# Side-chain chemistry at an antibody interface with a plasmid antidote protein

A polar protein surface poses a problem of exchange: its hydrogen-bonding groups are already satisfied by water, and a binder must compensate for those it buries. The site considered here, on the plasmid maintenance system antidote protein from Coriobacteriia, is such a surface. Helical segments carrying asparagine, aspartate and lysine flank a short loop of serine and threonine.

The target sequence is: MNVLDAINTMLGDTSTTKTSLAQSLGRSKQSISNMFAKKTDVYTDTLIKMADHMGYKLILENGENRIVLTAREK

The starting binder is an antibody Fv: VH: EVQLVESGGGLVQPGGSLRLSCAASGFTISKSNMSWVRQAPGKGLEWVSLITFTGRRTYYADSVKGRFTISRDNSKNTLYLQMNSLRAEDTAVYYCARDRNYPSDEDFEVWGQGTLVTVSS VL: DIQMTQSPSSLSASVGDRVTITCQASQDIGEDLNWYQQKPGKAPKLLIYDADTLETGVPSRFSGSGSGTDFTFTISSLQPEDIATYYCQQIDRGRRTFGQGTKVEIK

Predicted starting complex, target first:
Amino acid sequence: MNVLDAINTMLGDTSTTKTSLAQSLGRSKQSISNMFAKKTDVYTDTLIKMADHMGYKLILENGENRIVLTAREK
Amino acid sequence: EVQLVESGGGLVQPGGSLRLSCAASGFTISKSNMSWVRQAPGKGLEWVSLITFTGRRTYYADSVKGRFTISRDNSKNTLYLQMNSLRAEDTAVYYCARDRNYPSDEDFEVWGQGTLVTVSS
Amino acid sequence: DIQMTQSPSSLSASVGDRVTITCQASQDIGEDLNWYQQKPGKAPKLLIYDADTLETGVPSRFSGSGSGTDFTFTISSLQPEDIATYYCQQIDRGRRTFGQGTKVEIK
């Protein structure tokens, strides 16, 4: 599952609209729609903010070692 | 062909219970958020409940919360609505619907034709 | 809880007329608003999502606009097959709220 597929899964799991997601990021809905249409890569900070908005955590895991990533403020 | 068919409606006394079923064909419900919407005779649409495709989240209208339970059985490709403590104001045609799936512009919204529930003494 | 106020409750118009229906949300909902058509005896059909985006296969005479609290649905040239009741619907994550509906008839 690539990053865009993961974002779509989170949107469905939380019943979050792309418009609502865009609003939480201070971006236009066109900007978010273009991300999916053009299959652009997502900056890590943006991905963490998206996950945060939808109640997900971004975690790096190696065995039992887990590192939770947190969003930067502005 | 993508299709939803509701069943389990009928006449029930106040305080009684019914379980509605919504059988899906032409797609797997395991990838779709699913909802129930009702319409009292001669009245408008009222959203009732939604369950996410993972089943991790369920949502209810305030008018039914605590009395109705939405569930899904992916092995039977079927959505359910358990309705308890039924009241006269629950009398309606109940529709199930596949929510427009955000991951794909190809996933259009699908509705069943409805099943009538009548709550009367 | 978000409340949706839809107006008018009914209208009559001639074939070819422009028809306009409005919805007002009790709080800012961004563009999280859908429009549905329901013909007598049939299940509802989604026409417009995200306030202004037509669903696949919906004729271009249908359009939507607005954001925040005030939303408008327009049929640019009313056709006989457009006799139906139209509903707006607000989306708040997994929760939905329909407007009261607008019955459209042909004179």
């Amino acid at each position: 599952m690539n990053v865009l597929d993961a974002i779509n899964t989170m949107l469905g799991d939380t019943s979050t609209t792309k418009t609502s997601l865009a609003q939480s990021l201070g971006r236009s809905k066109q900007s978010i729609s273009n991300m999916f249409a053009k299959k652009t890569d997502v900056y890590t900070d943006t991905l963490i903010k998206m996950a945060d908005h939808m109640g997900y955590k971004l975690i790096l895991e190696n065995g039992e070692n887990r590192i939770v990533l947190t969003a930067r403020e502005k | 062909e993508v299709q939803l068919v509701e069943s389990g409606g009928g006449l029930v006394q106040p305080g009684g219970s019914l379980r509605l079923s919504c059988a899906a064909s032409g797609f797997t419900i395991s990838k779709s958020n699913m909802s129930w919407v009702r319409q009292a005779p001669g009245k408008g649409l009222e959203w009732v409940s939604l369950i996410t495709f993972t089943g991790r989240r369920t949502y209810y209208a305030d008018s039914v919360k605590g009395r109705f339970t939405i569930s899904r059985d992916n092995s039977k490709n079927t959505l359910y609505l358990q309705m308890n403590s039924l009241r006269a104001e629950d009398t309606a045609v109940y529709y199930c619907a596949r929510d427009r799936n955000y991951p794909s512009d190809e996933d259009f919204e699908v509705w069943g034709q409805g099943t009538l529930v009548t709550v009367s003494s | 809880d978000i409340q949706m106020t839809q107006s008018p409750s009914s209208l009559s118009a001639s074939v070819g007329d422009r028809v306009t229906i409005t919805c007002q949300a009790s709080q800012d909902i961004g563009e999280d608003l859908n429009w549905y058509q329901q013909k007598p005896g049939k299940a509802p059909k989604l026409l417009i999502y995200d306030a202004d985006t037509l669903e696949t296969g919906v004729p271009s005479r249908f359009s939507g606009s607005g954001s925040g609290t005030d939303f408008t649905f327009t049929i640019s040239s009313l056709q006989p097959e457009d006799i139906a009741t139209y509903y707006c619907q607000q989306i708040d994550r997994g929760r939905r709220t329909f407007g009261q509906g607008t019955k459209v008839e042909i004179k």

Binder residues carry the prefix H: for the heavy chain or L: for the light chain, and residues without a prefix belong to the target. Numbering runs sequentially along each chain. All structures and binding outcomes here are computed predictions, and none is measured experimentally.

At the start, CDR-H2 surrounds D13, CDR-H3 rests against N8, T16 and T17, and the light chain reaches S15, T17, T19, K29 and the target's H53.

## 1. H:S104→G and L:R93→G

With H:S104→G and L:R93→G, binding to the target drops sharply, per the model. H:S104 has no stable contact to lose, whereas L:R93 hydrogen-bonds through its backbone to S15 and also bonds to the backbone of the target's H53. The variant cannot be placed reliably, so blaming the lost arginine is only an inference.

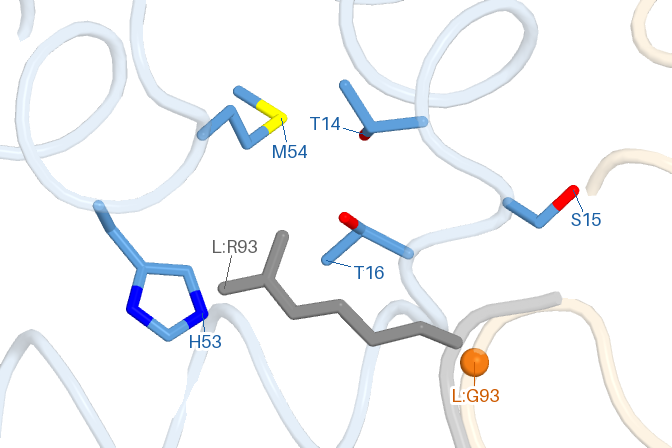
L:R93→G is shown near T14, S15, T16 and the target's H53, with the old side chain gray, the new residue orange and target residues blue. These views use one predicted model apiece and draw its polar contacts as dashes; only those that persist from model to model count as bonds in the text.

## 2. H:P103→I and H:F108→Q

After H:P103→I and H:F108→Q, the binder is predicted to bind more loosely. The proline lies against N8, while the phenylalanine has no lasting target contact and may instead support the base of CDR-H3. No dependable pose emerges to separate these effects.

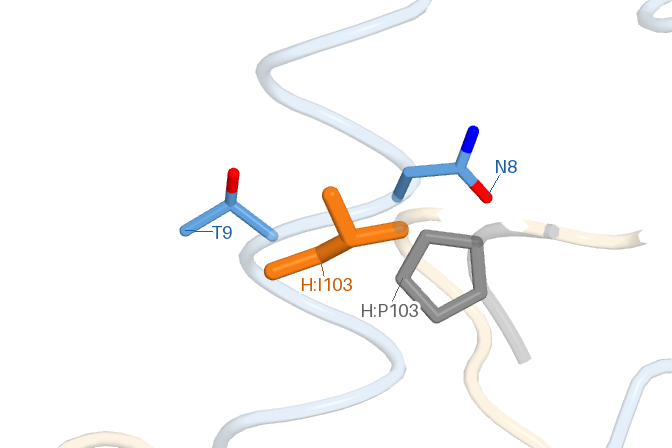
H:P103→I is shown beside N8 and T9.

## 3. H:F53→Y and L:T53→K

Applied to the running best, H:F53→Y with L:T53→K is predicted to disfavor binding. H:F53 covers T9, G12 and D13, and L:T53 grazes K29. The added hydroxyl may fit poorly, or the new lysine may repel K29, but the modelled complex is too uncertain to tell.

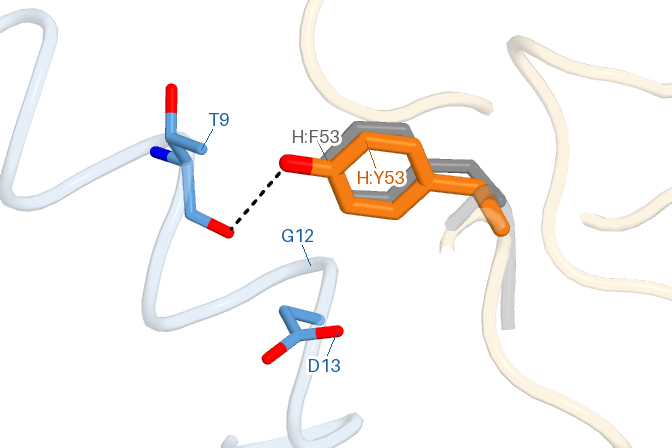
H:F53→Y is shown with T9, G12 and D13.

## 4. H:F53→H and L:D52→Y

The variant carrying H:F53→H and L:D52→Y is expected to bind about as strongly as the running best. Histidine preserves the packing on T9, G12 and D13 and adds hydrogen bonds to the backbone of T9 and D13. Tyrosine gives up the aspartate's salt bridge with K29 and only brushes Q30. Gains and losses may cancel, and the starting design remains the running best.

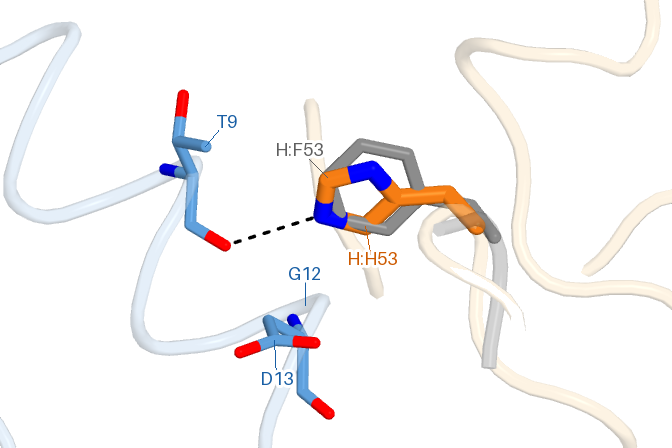
H:F53→H is shown with T9, G12 and D13.

## 5. H:Y102→F and L:D32→T

With H:Y102→F and L:D32→T, modelled binding drops. The tyrosine lies on T16 and T17, and the aspartate both touches and hydrogen-bonds to T17. Removing a hydroxyl and a carboxylate could leave this polar loop less well matched, though no trustworthy pose confirms it.

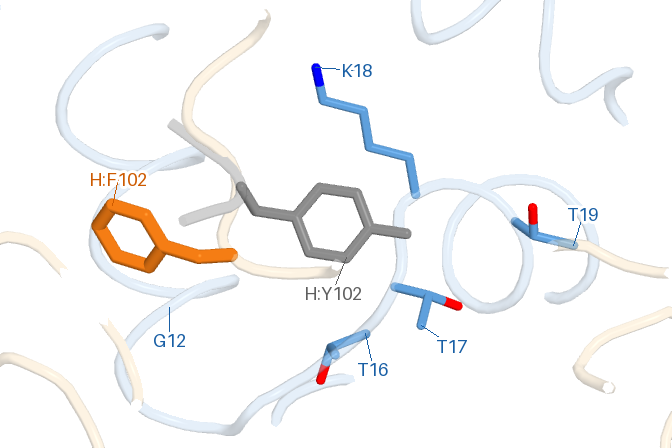
H:Y102→F is shown near T16, T17, K18 and T19.

## 6. H:S104→G and H:E106→F

After H:S104→G and H:E106→F, the binder is predicted to bind tighter. Neither original residue engages the target steadily. Now H:G104 forms a backbone-to-backbone hydrogen bond with K18, and H:F106 lies across S15, T16 and T17, although L:D52 loses its salt bridge with K29. Glycine plausibly lets the main chain approach closely, while the ring covers the loop's nonpolar atoms. The same glycine appears in variant 1, so it does not guarantee a gain. Both swaps enter the running best.

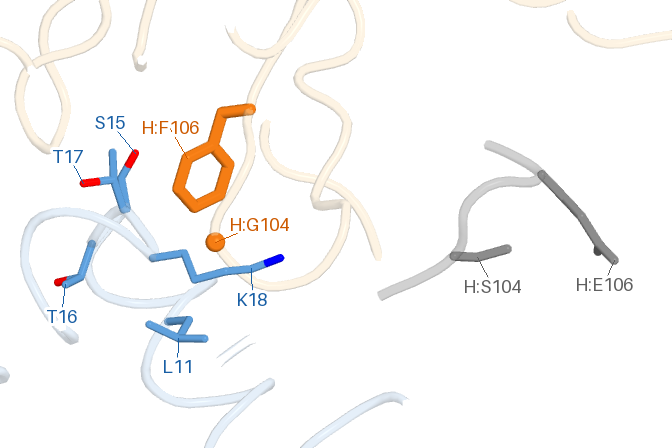
H:E106→F and H:S104→G are shown with S15, T16, T17 and K18, the old binder overlaid on the new pose.

## 7. H:F53→L and H:P103→G

Applied to the running best, H:F53→L with H:P103→G favors binding in the model. Leucine covers T9, G12 and D13 as phenylalanine does, so that contact needs no ring. Glycine exchanges proline's packing on N8 and F36 for a backbone hydrogen bond to N8, perhaps because it frees an amide NH and relaxes the loop. Both swaps are carried forward, their separate contributions unresolved.

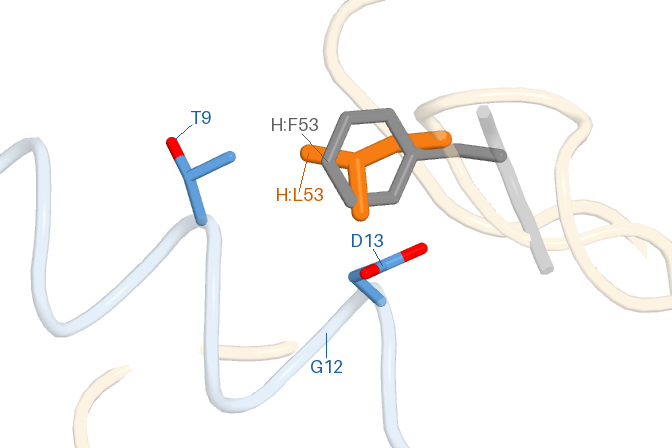
H:F53→L is shown against T9, G12 and D13.

## 8. H:G104→S and H:F106→E

The variant with H:G104→S and H:F106→E is expected to bind far less strongly. Restoring the original residues removes the backbone bond to K18 and the ring's packing on G12, S15, T16 and T17, and neither finds a stable partner. This reversal supports the value of the glycine and phenylalanine as a pair.

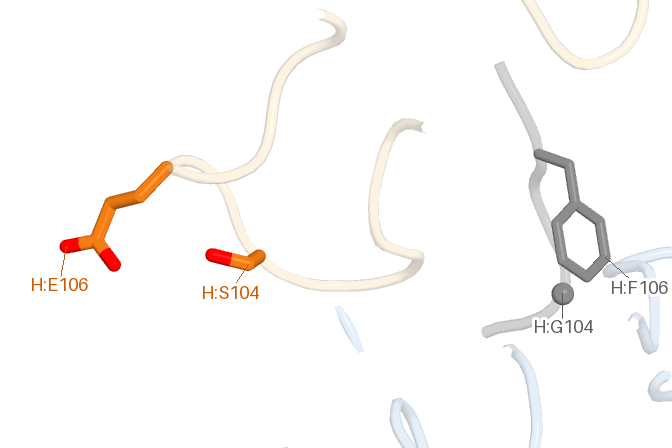
H:F106→E and H:G104→S are shown with the old binder overlaid on the new pose and no target residue near enough to draw.

## 9. H:N101→Q and H:D105→E

With H:N101→Q and H:D105→E, binding to the target rises, per the model. Each swap adds a methylene and keeps the functional group. Glutamine retains the bond to the N8 backbone and the contact with G12, and now reaches L11. Glutamate keeps the salt bridge with K18 and also packs against it. The extra length seems to add packing without sacrificing polar partners, and both swaps join the running best.

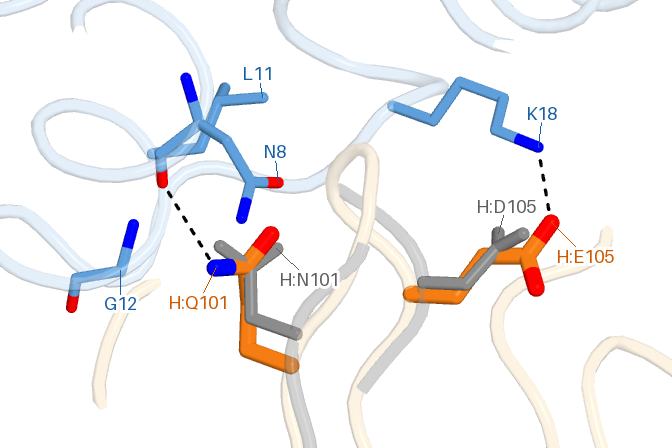
H:N101→Q and H:D105→E are shown with N8, L11, G12 and K18.

## 10. H:G103→W and L:D50→E

After H:G103→W and L:D50→E, the binder is predicted to bind much more loosely. Tryptophan keeps the backbone bond to N8 and reaches I7, L11 and F36, but H:Y102 loses its packing on N8 and F36. L:E50 trades the aspartate's salt bridge with K29 for hydrogen bonds to K18 and T19. The new contacts apparently fail to repay those displaced.

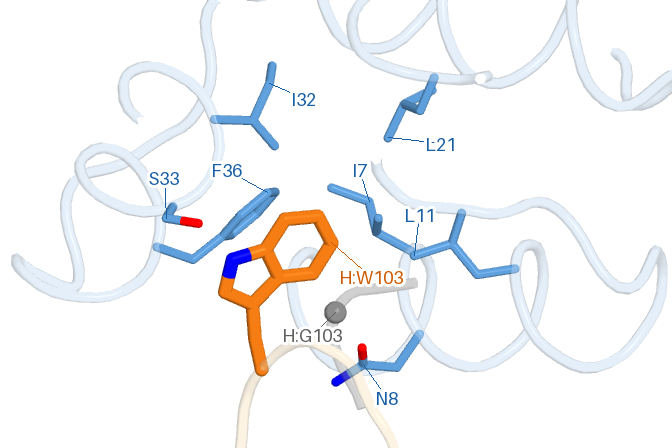
H:G103→W is shown among I7, N8, L11 and F36.

## 11. H:G103→Y and L:G30→H

Applied to the running best, H:G103→Y with L:G30→H is predicted to be roughly binding-neutral. Tyrosine keeps the backbone bond to N8, contacts L4, N8 and F36, and bonds to the L4 backbone. Histidine rests on T19, which glycine only skims, and bonds to Q23. H:Y102 again loses N8 and F36, so that loss alone is unlikely to explain variant 10. Neither swap is kept.

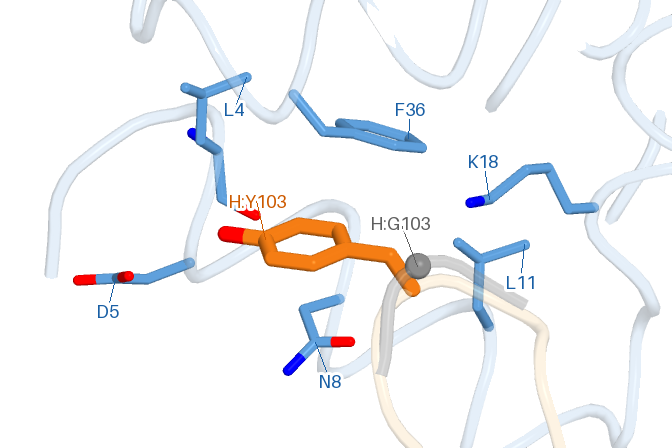
H:G103→Y is shown near L4, N8 and F36.

## 12. H:R57→Y and H:G104→I

The variant with H:R57→Y and H:G104→I is expected to bind far less strongly. The arginine lies along D13 and T14, and tyrosine cannot reproduce its salt bridge with D13. Branched isoleucine may also obstruct the backbone's approach to K18. Both explanations are tentative, since the model settles on no clear arrangement.

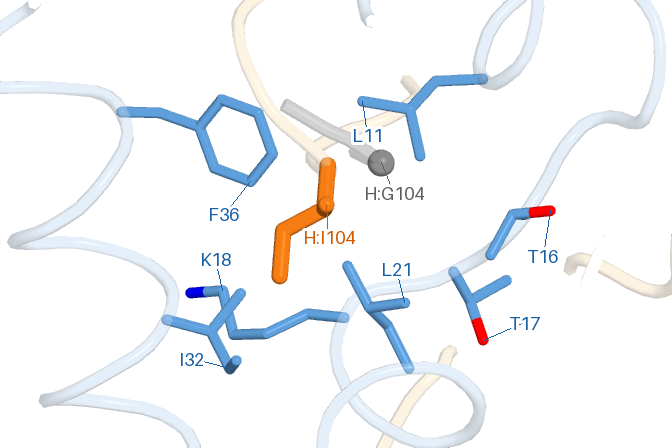
H:G104→I is shown with L11, T16, T17 and K18.

## 13. H:Q101→N and H:G104→T

With H:Q101→N and H:G104→T, predicted binding falls steeply. Asparagine still bonds to N8 but lacks glutamine's packing on L11 and G12. Threonine loses the backbone bond to K18 and merely grazes K39, while H:G103 releases N8. Because an earlier running best accommodates H:N101, threonine is the likelier main cause.

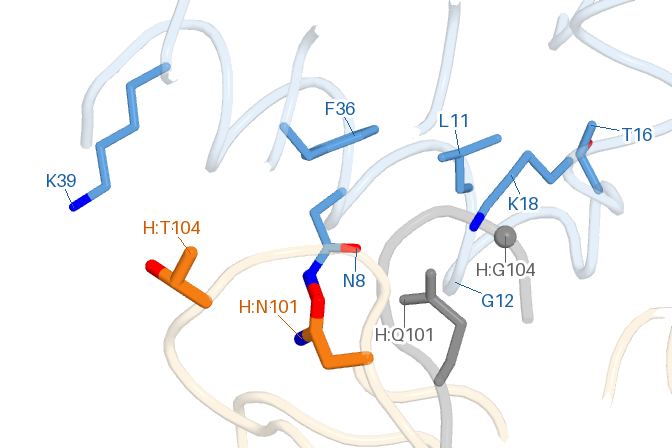
H:Q101→N and H:G104→T are shown with N8, L11, G12, K18 and K39.

## 14. H:N33→R and H:G104→S

After H:N33→R and H:G104→S, the binder is predicted to bind much more loosely. Both outgoing residues hydrogen-bond to the target's main chain, asparagine at G12 and glycine at K18. Such close approaches may leave little room for larger side chains, although the variant's placement is too doubtful to show this.

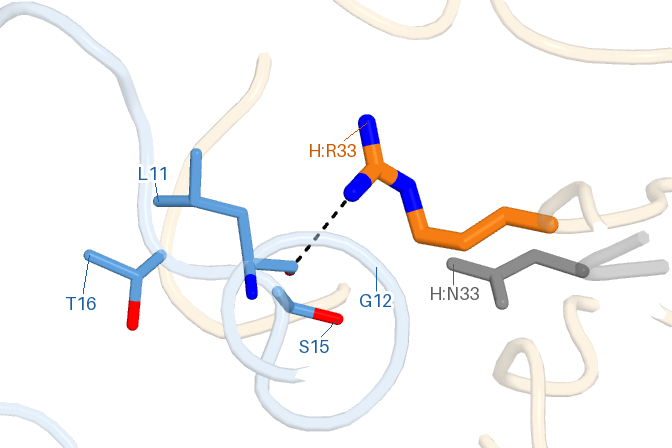
H:N33→R is shown near L11, G12, S15 and T16.

## 15. H:T52→R and L:R93→G

Applied to the running best, H:T52→R with L:R93→G strongly disfavors computed binding. The threonine bonds to both the side chain and backbone of D13, a compact fit that arginine may be too long to match despite its complementary charge. L:R93, whose backbone bonds to S15, is replaced as in variant 1. With no reliable pose, either swap could be responsible.

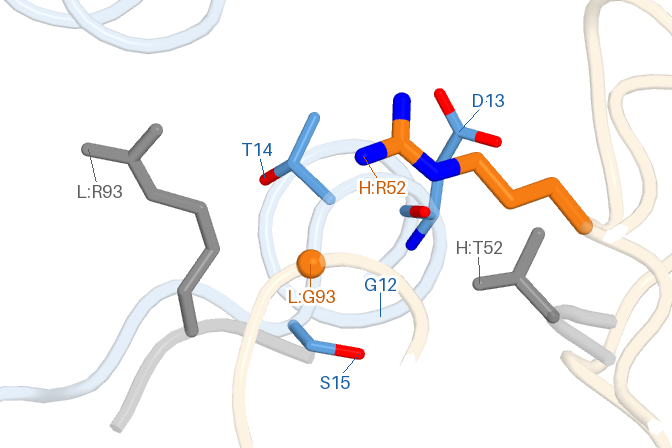
H:T52→R and L:R93→G are shown with G12, D13, T14 and S15.

## 16. H:F106→I and L:E31→I

The variant with H:F106→I and L:E31→I is expected to bind far less strongly. H:I106 reaches only T17, where the ring spans S15 through T17. L:I31 still touches K29 but cannot form glutamate's salt bridge. Hydrophobicity alone seems a poor substitute for shape and charge.

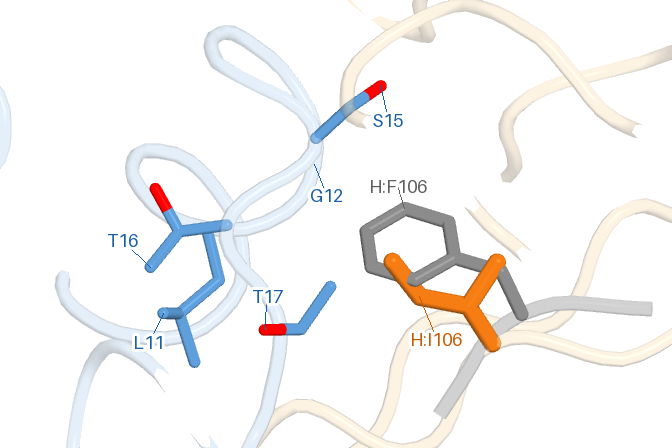
H:F106→I is shown near S15, T16 and T17.

## 17. H:L50→Y and H:F106→L

With H:L50→Y and H:F106→L, binding drops sharply, per the model. Position H:50 scarcely meets S15 with either side chain. H:L106 keeps no steady hold on the loop, the binder shifts, and H:Q101 loses its bond to the N8 backbone. This again suggests a role for the ring, though the bulkier H:Y50 could also disturb the fit.

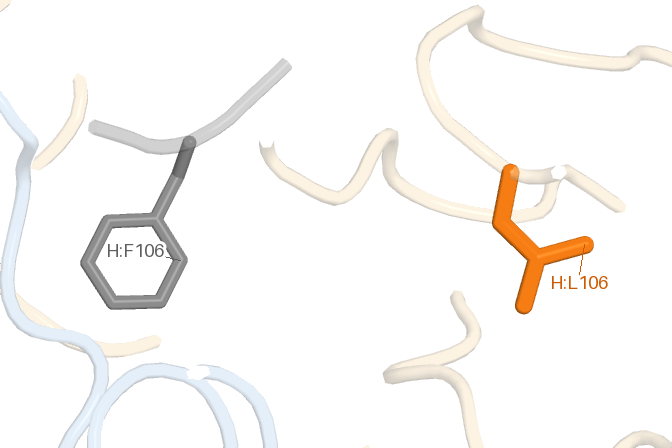
H:F106→L is shown with the old binder overlaid on the new pose and no target residue within drawing range.

## 18. H:L53→I and H:Q101→R

After H:L53→I and H:Q101→R, the binder is predicted to bind much more loosely. Isoleucine preserves the packing on G12 and D13 and adds T9. Arginine hardly reaches N8, forfeiting glutamine's hydrogen bond and its contacts with L11 and G12. The contacts point toward arginine as the cause, without isolating it.

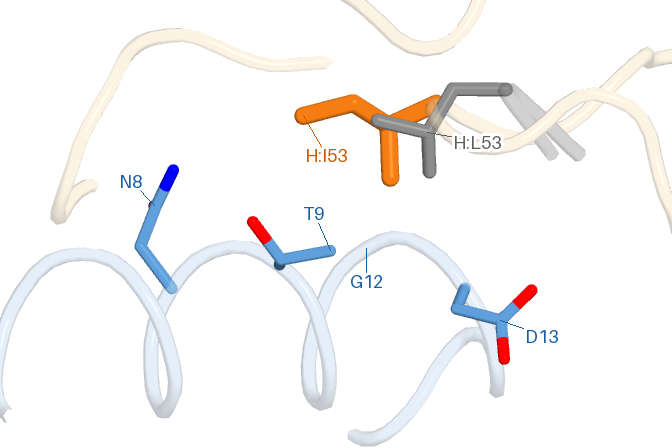
H:L53→I is shown with N8, T9, G12 and D13.

## The final design and what the target favors

The overall best is variant 9, which is predicted to bind far better than the start and has a confidently modelled interface. It carries H:F53→L, H:N101→Q, H:P103→G, H:S104→G, H:D105→E and H:E106→F, with the light chain unchanged.

Its sequence is: VH: EVQLVESGGGLVQPGGSLRLSCAASGFTISKSNMSWVRQAPGKGLEWVSLITLTGRRTYYADSVKGRFTISRDNSKNTLYLQMNSLRAEDTAVYYCARDRQYGGEFDFEVWGQGTLVTVSS VL: DIQMTQSPSSLSASVGDRVTITCQASQDIGEDLNWYQQKPGKAPKLLIYDADTLETGVPSRFSGSGSGTDFTFTISSLQPEDIATYYCQQIDRGRRTFGQGTKVEIK

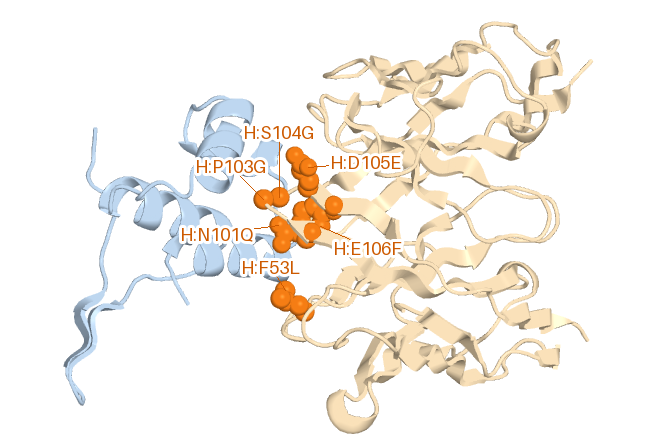
The whole final complex is shown with the target pale blue, the binder pale orange and the side chains that differ from the start as orange spheres.

Because the swaps come in pairs, preferences at single positions remain inferences. The predictions favor a CDR-H3 that brings its backbone close to the target, with glycine at H:104 meeting K18 and phenylalanine at H:106 covering S15 through T17. Glutamine at H:101 and glutamate at H:105 add packing to their polar bonds with N8 and K18. Glycine suits H:103, although tyrosine appears tolerable there.

Around G12 and D13, the favored design has compact hydrogen-bonding residues at H:33, H:52 and H:54, leucine for packing at H:53, and arginines at H:56 and H:57 to pair with the carboxylate. The light chain supplies acids at L:31 and L:50 for K29, aspartate at L:32 for T17 and T19, and arginines at L:93 and L:96 beside S15.

The predictions argue against adding a side chain at H:104, replacing the H:106 ring with an aliphatic or acidic group, and placing arginine at H:33, H:52 or H:101. They also disfavor variants that remove the arginine at H:57 or L:93. Added bulk is not expected to help where it displaces contacts already in place.